The target is the derepression protein of Salmonella enterica, or possibly one domain of it: MANRKPRHTHADAQRIHTHTEIDRRLFRAERLVRCMYFEAISDSSPVAELCMSSVLSYLADDLRDLRKLTEKSRQ

Its site is mostly helical, with a cluster of arginines beside a stretch of nonpolar side chains. The starting design is a 70-residue minibinder: MSKVSKALIEVRLSGINHLMAGASNRKEFEKHVISAIKKVSKKYGLSEKELKEVFRKSSAFEKPDLDQNN

The two are predicted to dock like this:
């Protein structure tokens, strides 16, 4: 007779990790887009000049990885 | 360019770089920004309170919690 539940199966642990990683990437992408939008509507922003291409490159990679994570969570 | 404007630029860049370095949640981001404001305000001889308020007013679409209490 087994009265106790396992703490986590491998599948449960993987699902929790995937959802956590999706949340992290969504937060970063949203915040970066908000920051860059503010700089884009500002007159002559040095911040935009210095980092727009780097931020966009990072976002493209981050969103690609996010899309892969959401495919995983669909099973 | 004024020292307040220079200070704002440095804080904004620090926040953006922190996000690209893998910041993963709002508390981590806000904690980093608070630390950057302390450092930059000392660098430029500005009040932390003044720089924090100016940063908050210049943040489109967001009102960060720069007075975290947990």
């Amino acid at each position: 007779m087994a009265n106790r539940k396992p703490r986590h199966t491998h599948a449960d642990a993987q699902r929790i990790h995937t959802h956590t990683e999706i949340d992290r990437r969504l937060f970063r992408a949203e915040r970066l887009v908000r920051c860059m939008y503010f700089e884009a509507i500002s007159d002559s922003s040095p911040v935009a000049e210095l980092c727009m291409s780097s931020v966009l490159s990072y976002l493209a990679d981050d969103l690609r990885d996010l899309r892969k994570l959401t495919e995983k969570s669909r099973q | 360019m004024s020292k307040v404007s220079k200070a704002l630029i440095e804080v904004r860049l620090s926040g953006i770089n922190h996000l690209m370095a893998g910041a993963s949640n709002r508390k981590e981001f806000e904690k980093h920004v608070i630390s950057a404001i302390k450092k930059v305000s000392k660098k430029y001889g500005l009040s932390e309170k003044e720089l924090k308020e100016v940063f908050r007013k210049s943040s489109a679409f967001e009102k960060p919690d720069l007075d975290q209490n947990n």

The binder's first helix lays Ile9, Leu13, Ile16, Leu19 and Met20 along the nonpolar stretch, while its second helix faces the target's Phe27 and Arg31. All structures and binding outcomes here are computed, and none is measured. Each round makes substitutions in the best binder so far, called the reference.

Problem: How does Phe29 to Leu affect the binder's recognition of the target?

Solution: Predicted recognition suffers greatly, and the reference stays. In the binder's second helix, Phe29 rests against the target's Phe27 and Arg31. With Leu, no reliable bound arrangement emerges, which suggests that the broad aromatic ring matters in this sequence.

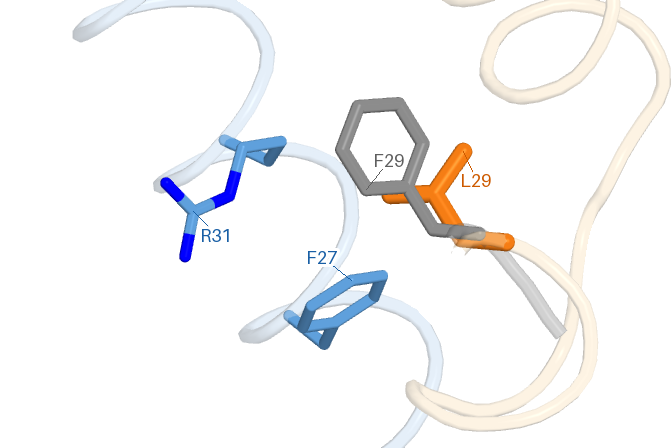
Phe29 to Leu is overlaid on the earlier pose, with the old side chain gray, the new one orange and the target's Phe27 and Arg31 blue. These views use one predicted model apiece and draw its polar contacts as dashes; the text follows the consensus of the predictions, so the two can differ.

Problem: Is Arg12 to Phe predicted to improve on the reference?

Solution: No, it is a step backward and is dropped. Arg12, in the binder's first helix, forms a salt bridge with target Glu39 and lies against target Phe38 and Val47. The variant cannot be placed with confidence, perhaps because Phe has no charge to pair with the glutamate.

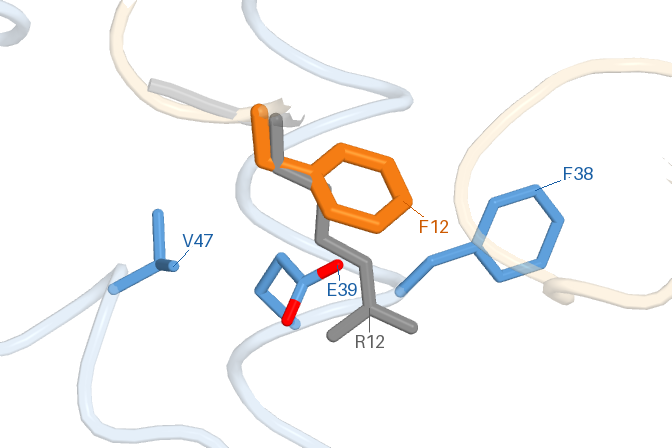
Arg12 to Phe is shown with target Phe38, Glu39 and Val47.

Problem: Does Arg26 to Glu weaken the interaction?

Solution: No, the predicted interaction tightens greatly, and this becomes the reference. Arg26, in the binder's second helix, holds a positive charge close to target Arg31. Glu keeps the contact with target Phe27 and forms a salt bridge with that arginine, so the gain probably comes from turning repulsion into attraction. Binder Met20 also reaches target Ser54.

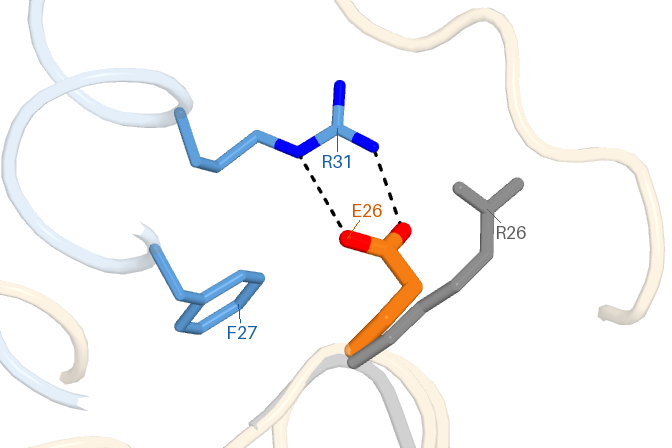
Arg26 to Glu is shown with target Phe27 and Arg31.

Problem: With Arg12 to Lys, is binding tightened or loosened?

Solution: Seemingly neither, by prediction, so the reference stands. Lys preserves the salt bridge to target Glu39 and the contact with target Val47, suggesting that either positive side chain serves. Elsewhere, binder Phe61 gains a backbone hydrogen bond to target Arg31, while binder Leu13 leaves target Val47.

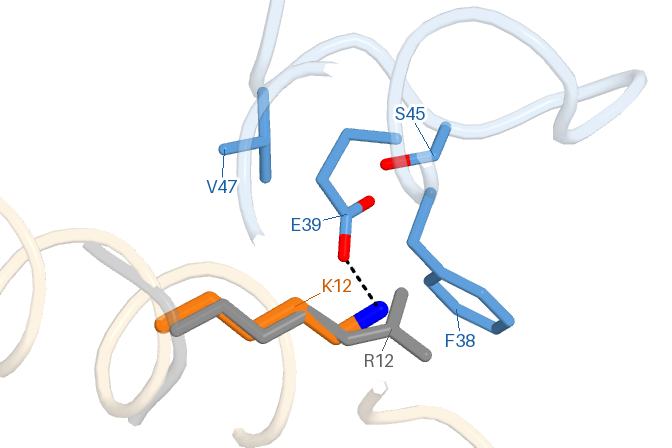
Arg12 to Lys appears among target Phe38, Glu39, Ser45 and Val47.

Problem: What do Arg12 to Lys, Phe29 to Leu and Lys63 to Gly together do to recognition?

Solution: Predicted recognition improves, and all three are carried forward. Binder Lys12 pairs with target Glu39, and binder Leu29 retains the contacts with target Phe27 and Arg31. In the binder's tail loop, Lys63 only grazes target Arg31, and Gly has no lasting contact. Binder Leu19 gains target Arg28, while binder Ile16 loses target Cys35.

No single substitution can take the credit. Leu29, so costly earlier, may be tolerated now because binder Glu26 secures the same helix.

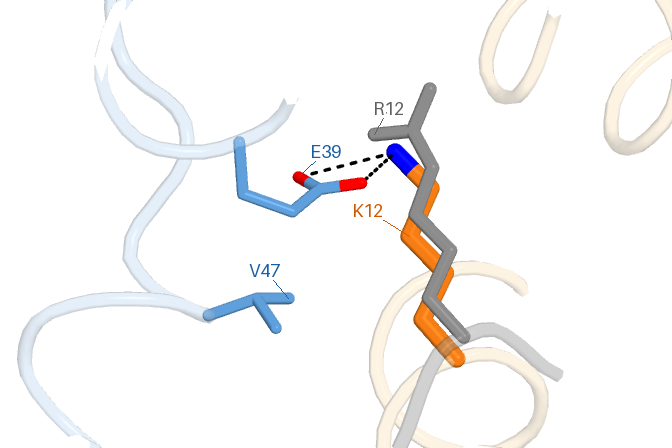
Arg12 to Lys is shown beside target Glu39 and Val47.

Problem: Is Ser24 to Tyr expected to be an improvement?

Solution: No, it is roughly equal and is not kept. Ser24, in the loop after the binder's first helix, brushes target Arg24 and Phe27. Tyr lies more fully against that arginine, but the added contact brings no evident benefit.

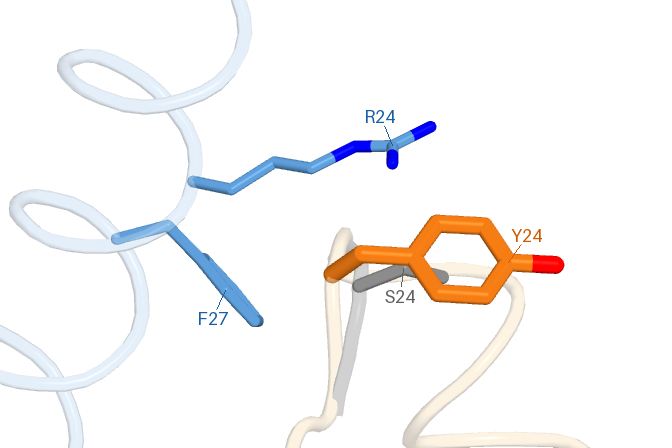
Ser24 to Tyr is shown near target Arg24 and Phe27.

Problem: Does Ala23 to Glu weaken the interaction?

Solution: Yes, the modelled interaction weakens sharply, so Ala stays. This binder loop residue makes a backbone hydrogen bond to target Arg28, whereas Glu finds no stable partner despite the nearby arginines. Binder Leu19, Met20 and Leu29 also lose target Arg28, Ser54 and Phe27, respectively. The larger, charged side chain may keep the loop from seating closely.

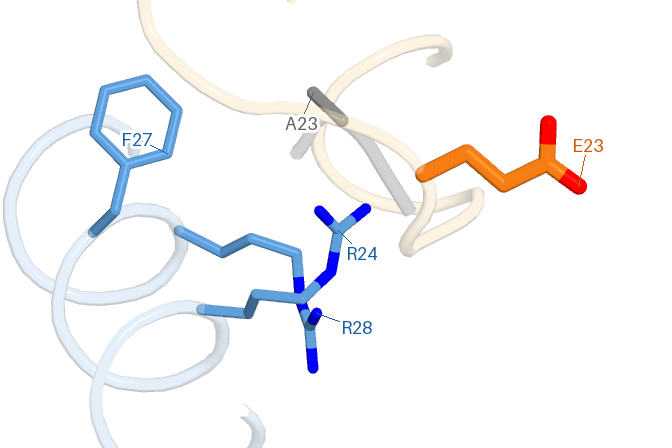
Ala23 to Glu appears with target Arg24, Phe27 and Arg28.

Problem: Does Ala60 to Lys tighten binding or loosen it?

Solution: Neither, as far as the prediction shows, and the reference is unchanged. Ala60, in the binder's tail, just skims target Phe38. Lys settles against the ring, as its long hydrocarbon stem allows, but this seems to add little.

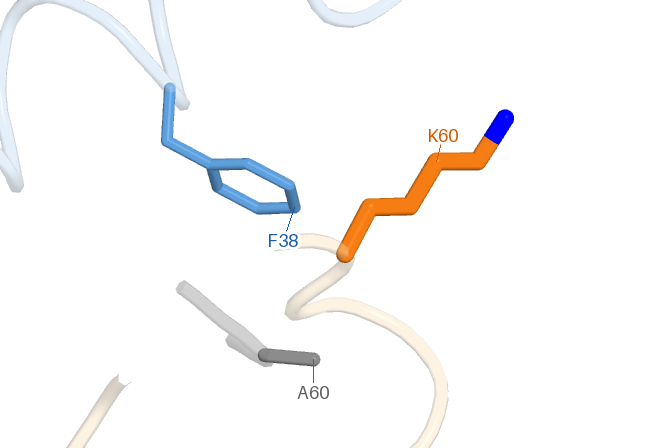
Ala60 to Lys is shown beside target Phe38.

Problem: How does recognition respond to Pro64 to Ile?

Solution: Predicted recognition improves, giving a new reference. Pro64, in the binder's tail, has no persistent target contact, and Ile only brushes target Arg31. Nearby, however, binder Ser59 meets target Phe38, binder Ala60 meets target Glu39, and binder Glu62 gains a backbone hydrogen bond to target Arg31. Removing the rigid proline may let the tail settle better, although binder Leu13 loses target Leu50.

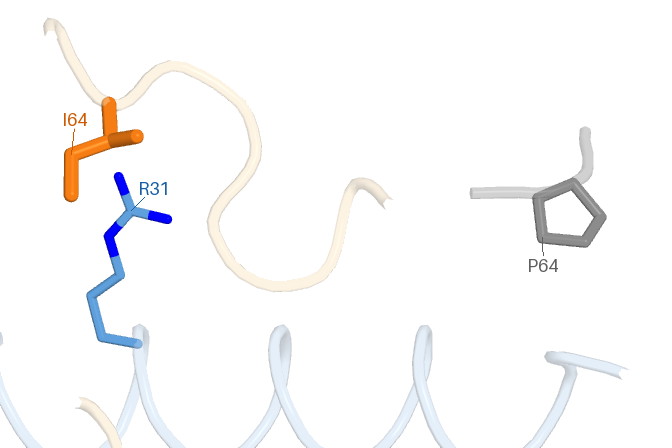
Pro64 to Ile is shown near target Arg31, with the old binder overlaid on the new pose.

Problem: Is Glu62 to Phe predicted to outdo the reference?

Solution: No, they are about level, and Glu remains. The binder's tail residue trades contact with target Phe38 for target Cys35 while keeping its backbone hydrogen bond to target Arg31. Gains and losses elsewhere in the tail and helices may offset one another.

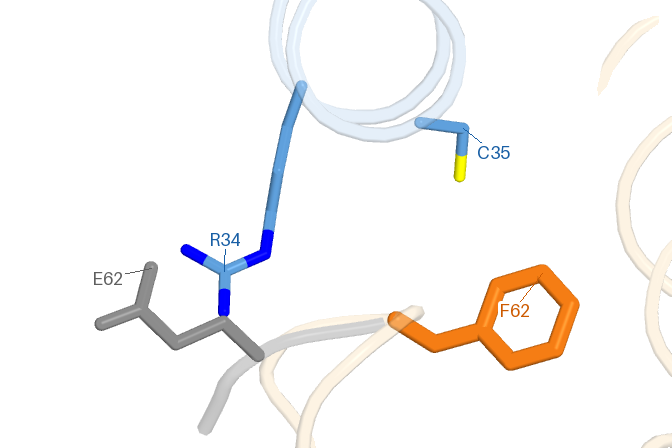
Glu62 to Phe appears with target Arg34 and Cys35, with the old binder overlaid on the new pose.

Problem: Do Ile16 to Thr, Met20 to Asp and Glu26 to Arg together weaken the interaction?

Solution: Yes, severely in the prediction, and the reference stays. Binder Ile16 normally touches target Cys51, and binder Met20 nestles among target Leu32, Ser54, Val55 and Tyr58. The variant makes both positions polar and restores the like charge facing target Arg31. No dependable pose results. Each substitution plausibly hurts, but their shares cannot be separated here.

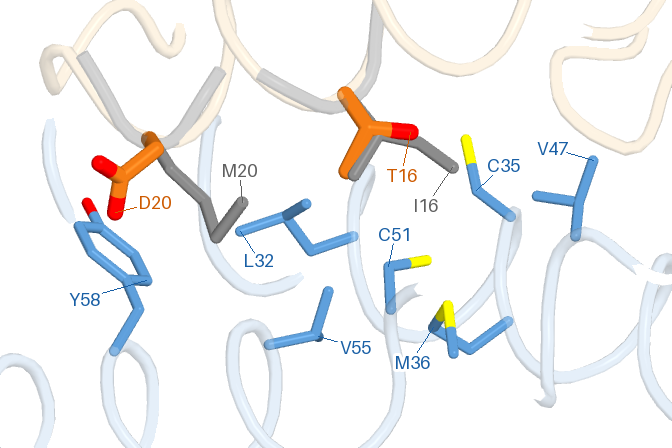
Met20 to Asp and Ile16 to Thr are overlaid on the earlier pose near target Leu32, Cys51, Val55 and Tyr58.

Problem: With Ile16 to Thr, Phe61 to Glu and Ile64 to Gln, is binding tightened or loosened?

Solution: Greatly loosened, by prediction, so none is kept. In the reference, binder Ile16 and Phe61 lie against target Cys51 and Cys35, respectively, and binder Ile64 grazes target Arg31. The variant has no convincing bound position. Lost nonpolar packing is a likely cause, though Thr16 is never tested alone and cannot be singled out.

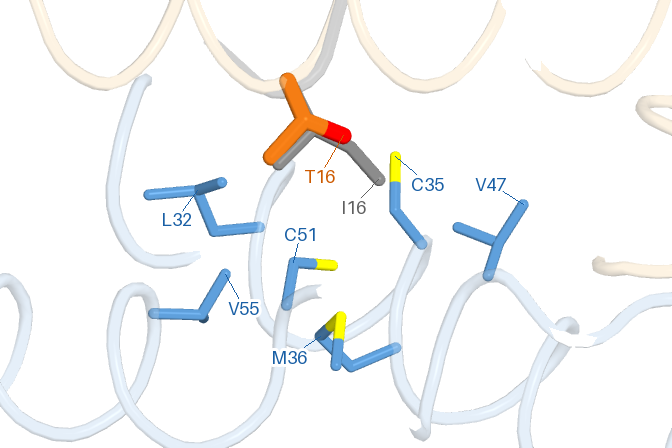
Ile16 to Thr is overlaid on the earlier pose near target Leu32, Cys35, Val47 and Cys51.

Problem: What is the effect of Glu62 to Lys on recognition?

Solution: Computed recognition looks essentially the same, and the reference holds. Lys keeps both the backbone hydrogen bond to target Arg31 and the packing against target Phe38. Since acidic, basic and aromatic residues fare alike here, this binder position probably contributes mainly through its backbone.

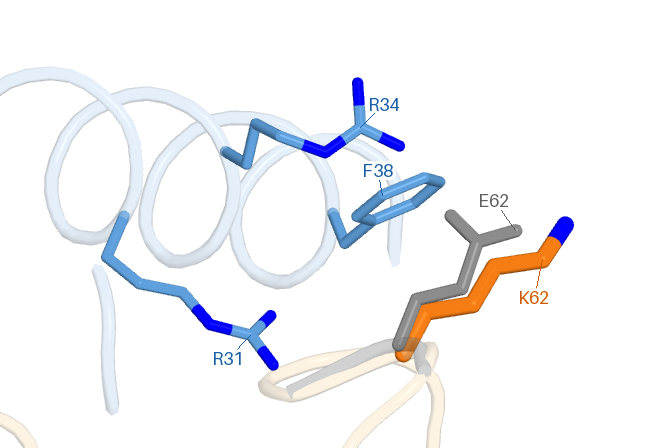
Glu62 to Lys is shown with target Arg31, Arg34 and Phe38.

Problem: Is Ala60 to Ser a predicted improvement?

Solution: No, it is roughly equal, so Ala remains. In the binder's tail, simple contact with target Glu39 becomes a hydrogen bond. That bond may only repay the cost of taking polar groups away from water.

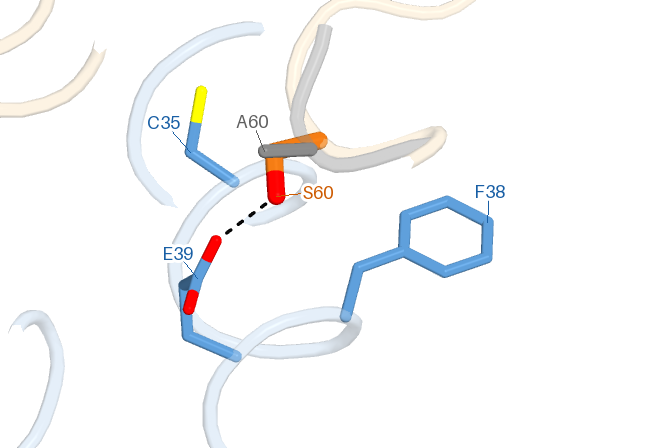
Ala60 to Ser appears beside target Cys35, Phe38 and Glu39.

Problem: Does Phe61 to Tyr weaken the interaction?

Solution: Yes, the predicted interaction weakens, and Phe is retained. Either ring rests on target Cys35, but with Tyr the neighboring binder residues Ala60 and Glu62 lose their packing against target Glu39 and Phe38. The added hydroxyl may shift the tail unfavorably, although other contacts form and the cause is uncertain.

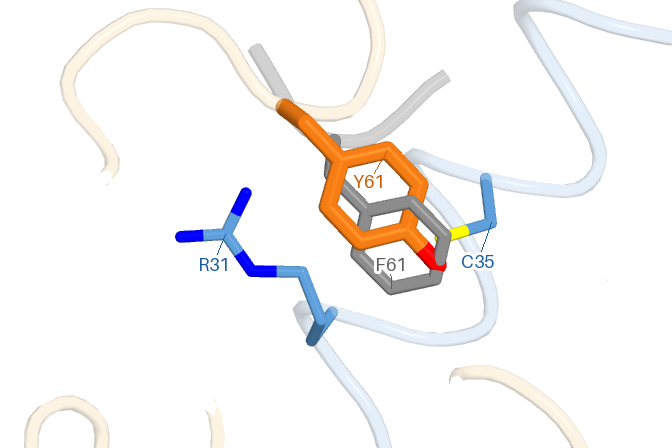
Phe61 to Tyr is shown with target Arg31 and Cys35.

Problem: With Glu26 to Asp, is binding tighter or looser?

Solution: Apparently neither in the model, and the reference keeps Glu. The shorter acid still touches target Phe27 and forms the salt bridge with target Arg31. Negative charge seems to matter more than reach at this binder position.

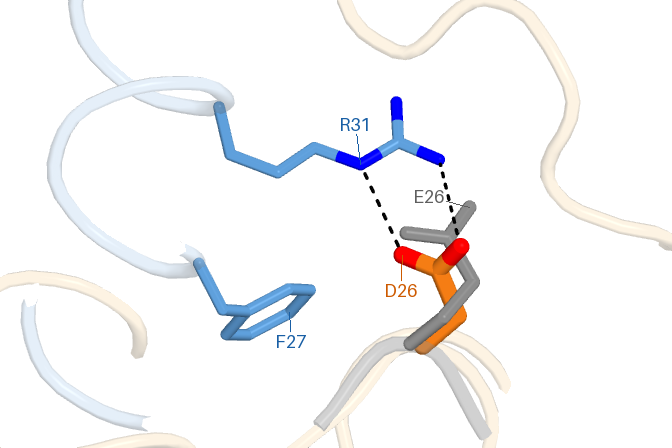
Glu26 to Asp appears beside target Phe27 and Arg31.

Problem: How does Asn25 to Asp affect recognition?

Solution: Predicted recognition is essentially unchanged, as is the reference. In the loop before the binder's second helix, either residue only skims target Phe27. The new charge forms no salt bridge, which suggests that an acid needs a well-placed partner to help.

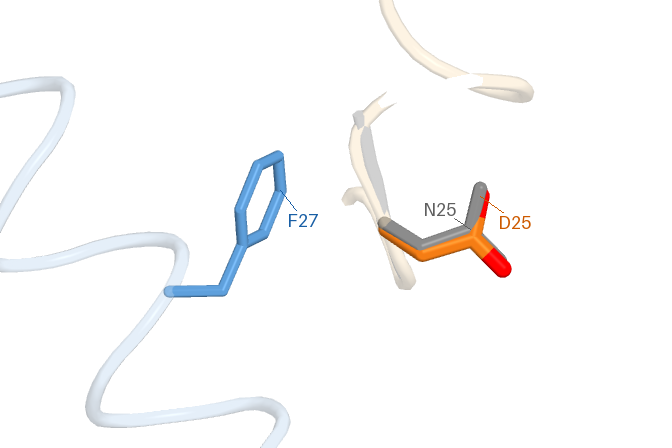
Asn25 to Asp is shown near target Phe27.

Problem: Is Leu29 to Asp predicted to improve on the reference?

Solution: No, it is a large step backward and is dropped. Asp still touches target Phe27 and replaces packing against target Arg31 with a salt bridge. However, binder Glu62 loses its backbone hydrogen bond to that arginine, and binder Leu19 and Ala60 lose target Arg28 and Glu39. Nonpolar cover here appears to be worth more than another charge pair.

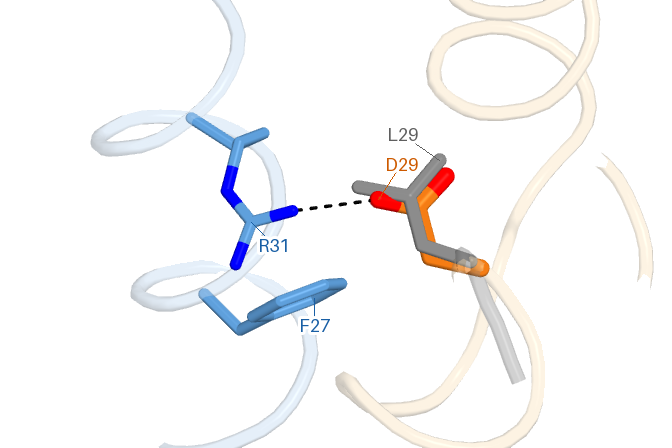
Leu29 to Asp is shown with target Phe27 and Arg31.

The best design overall carries Arg12 to Lys, Arg26 to Glu, Phe29 to Leu, Lys63 to Gly and Pro64 to Ile. It has a confidently modelled interface and is predicted to bind far better than the start: MSKVSKALIEVKLSGINHLMAGASNEKELEKHVISAIKKVSKKYGLSEKELKEVFRKSSAFEGIDLDQNN

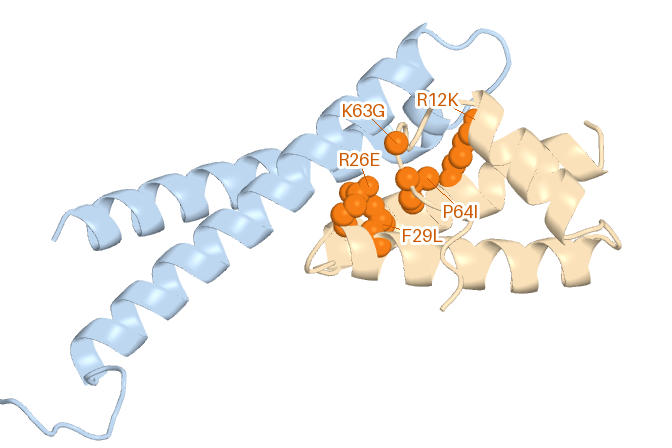
The final complex shows the target in pale blue and the binder in pale orange, with side chains that differ from the start as orange spheres.

The predictions favor a binder whose first helix presents a nonpolar face, made of Ile9, Leu13, Ile16, Leu19 and Met20, with Lys or Arg at position 12 to meet target Glu39. On the second helix, they favor Glu or Asp at position 26 opposite target Arg31, and a nonpolar residue at 29, where Leu serves in designs that have that acid. In the binder's loops, they favor a small Ala23, Phe61 against target Cys35, and Ile over Pro at 64, while positions 24, 25, 60 and 62 tolerate the alternatives tried.

The predictions count against a positive charge at binder position 26, Glu at 23, Asp at 29, Phe at 12, Tyr at 61, and making several nonpolar contact residues polar at once.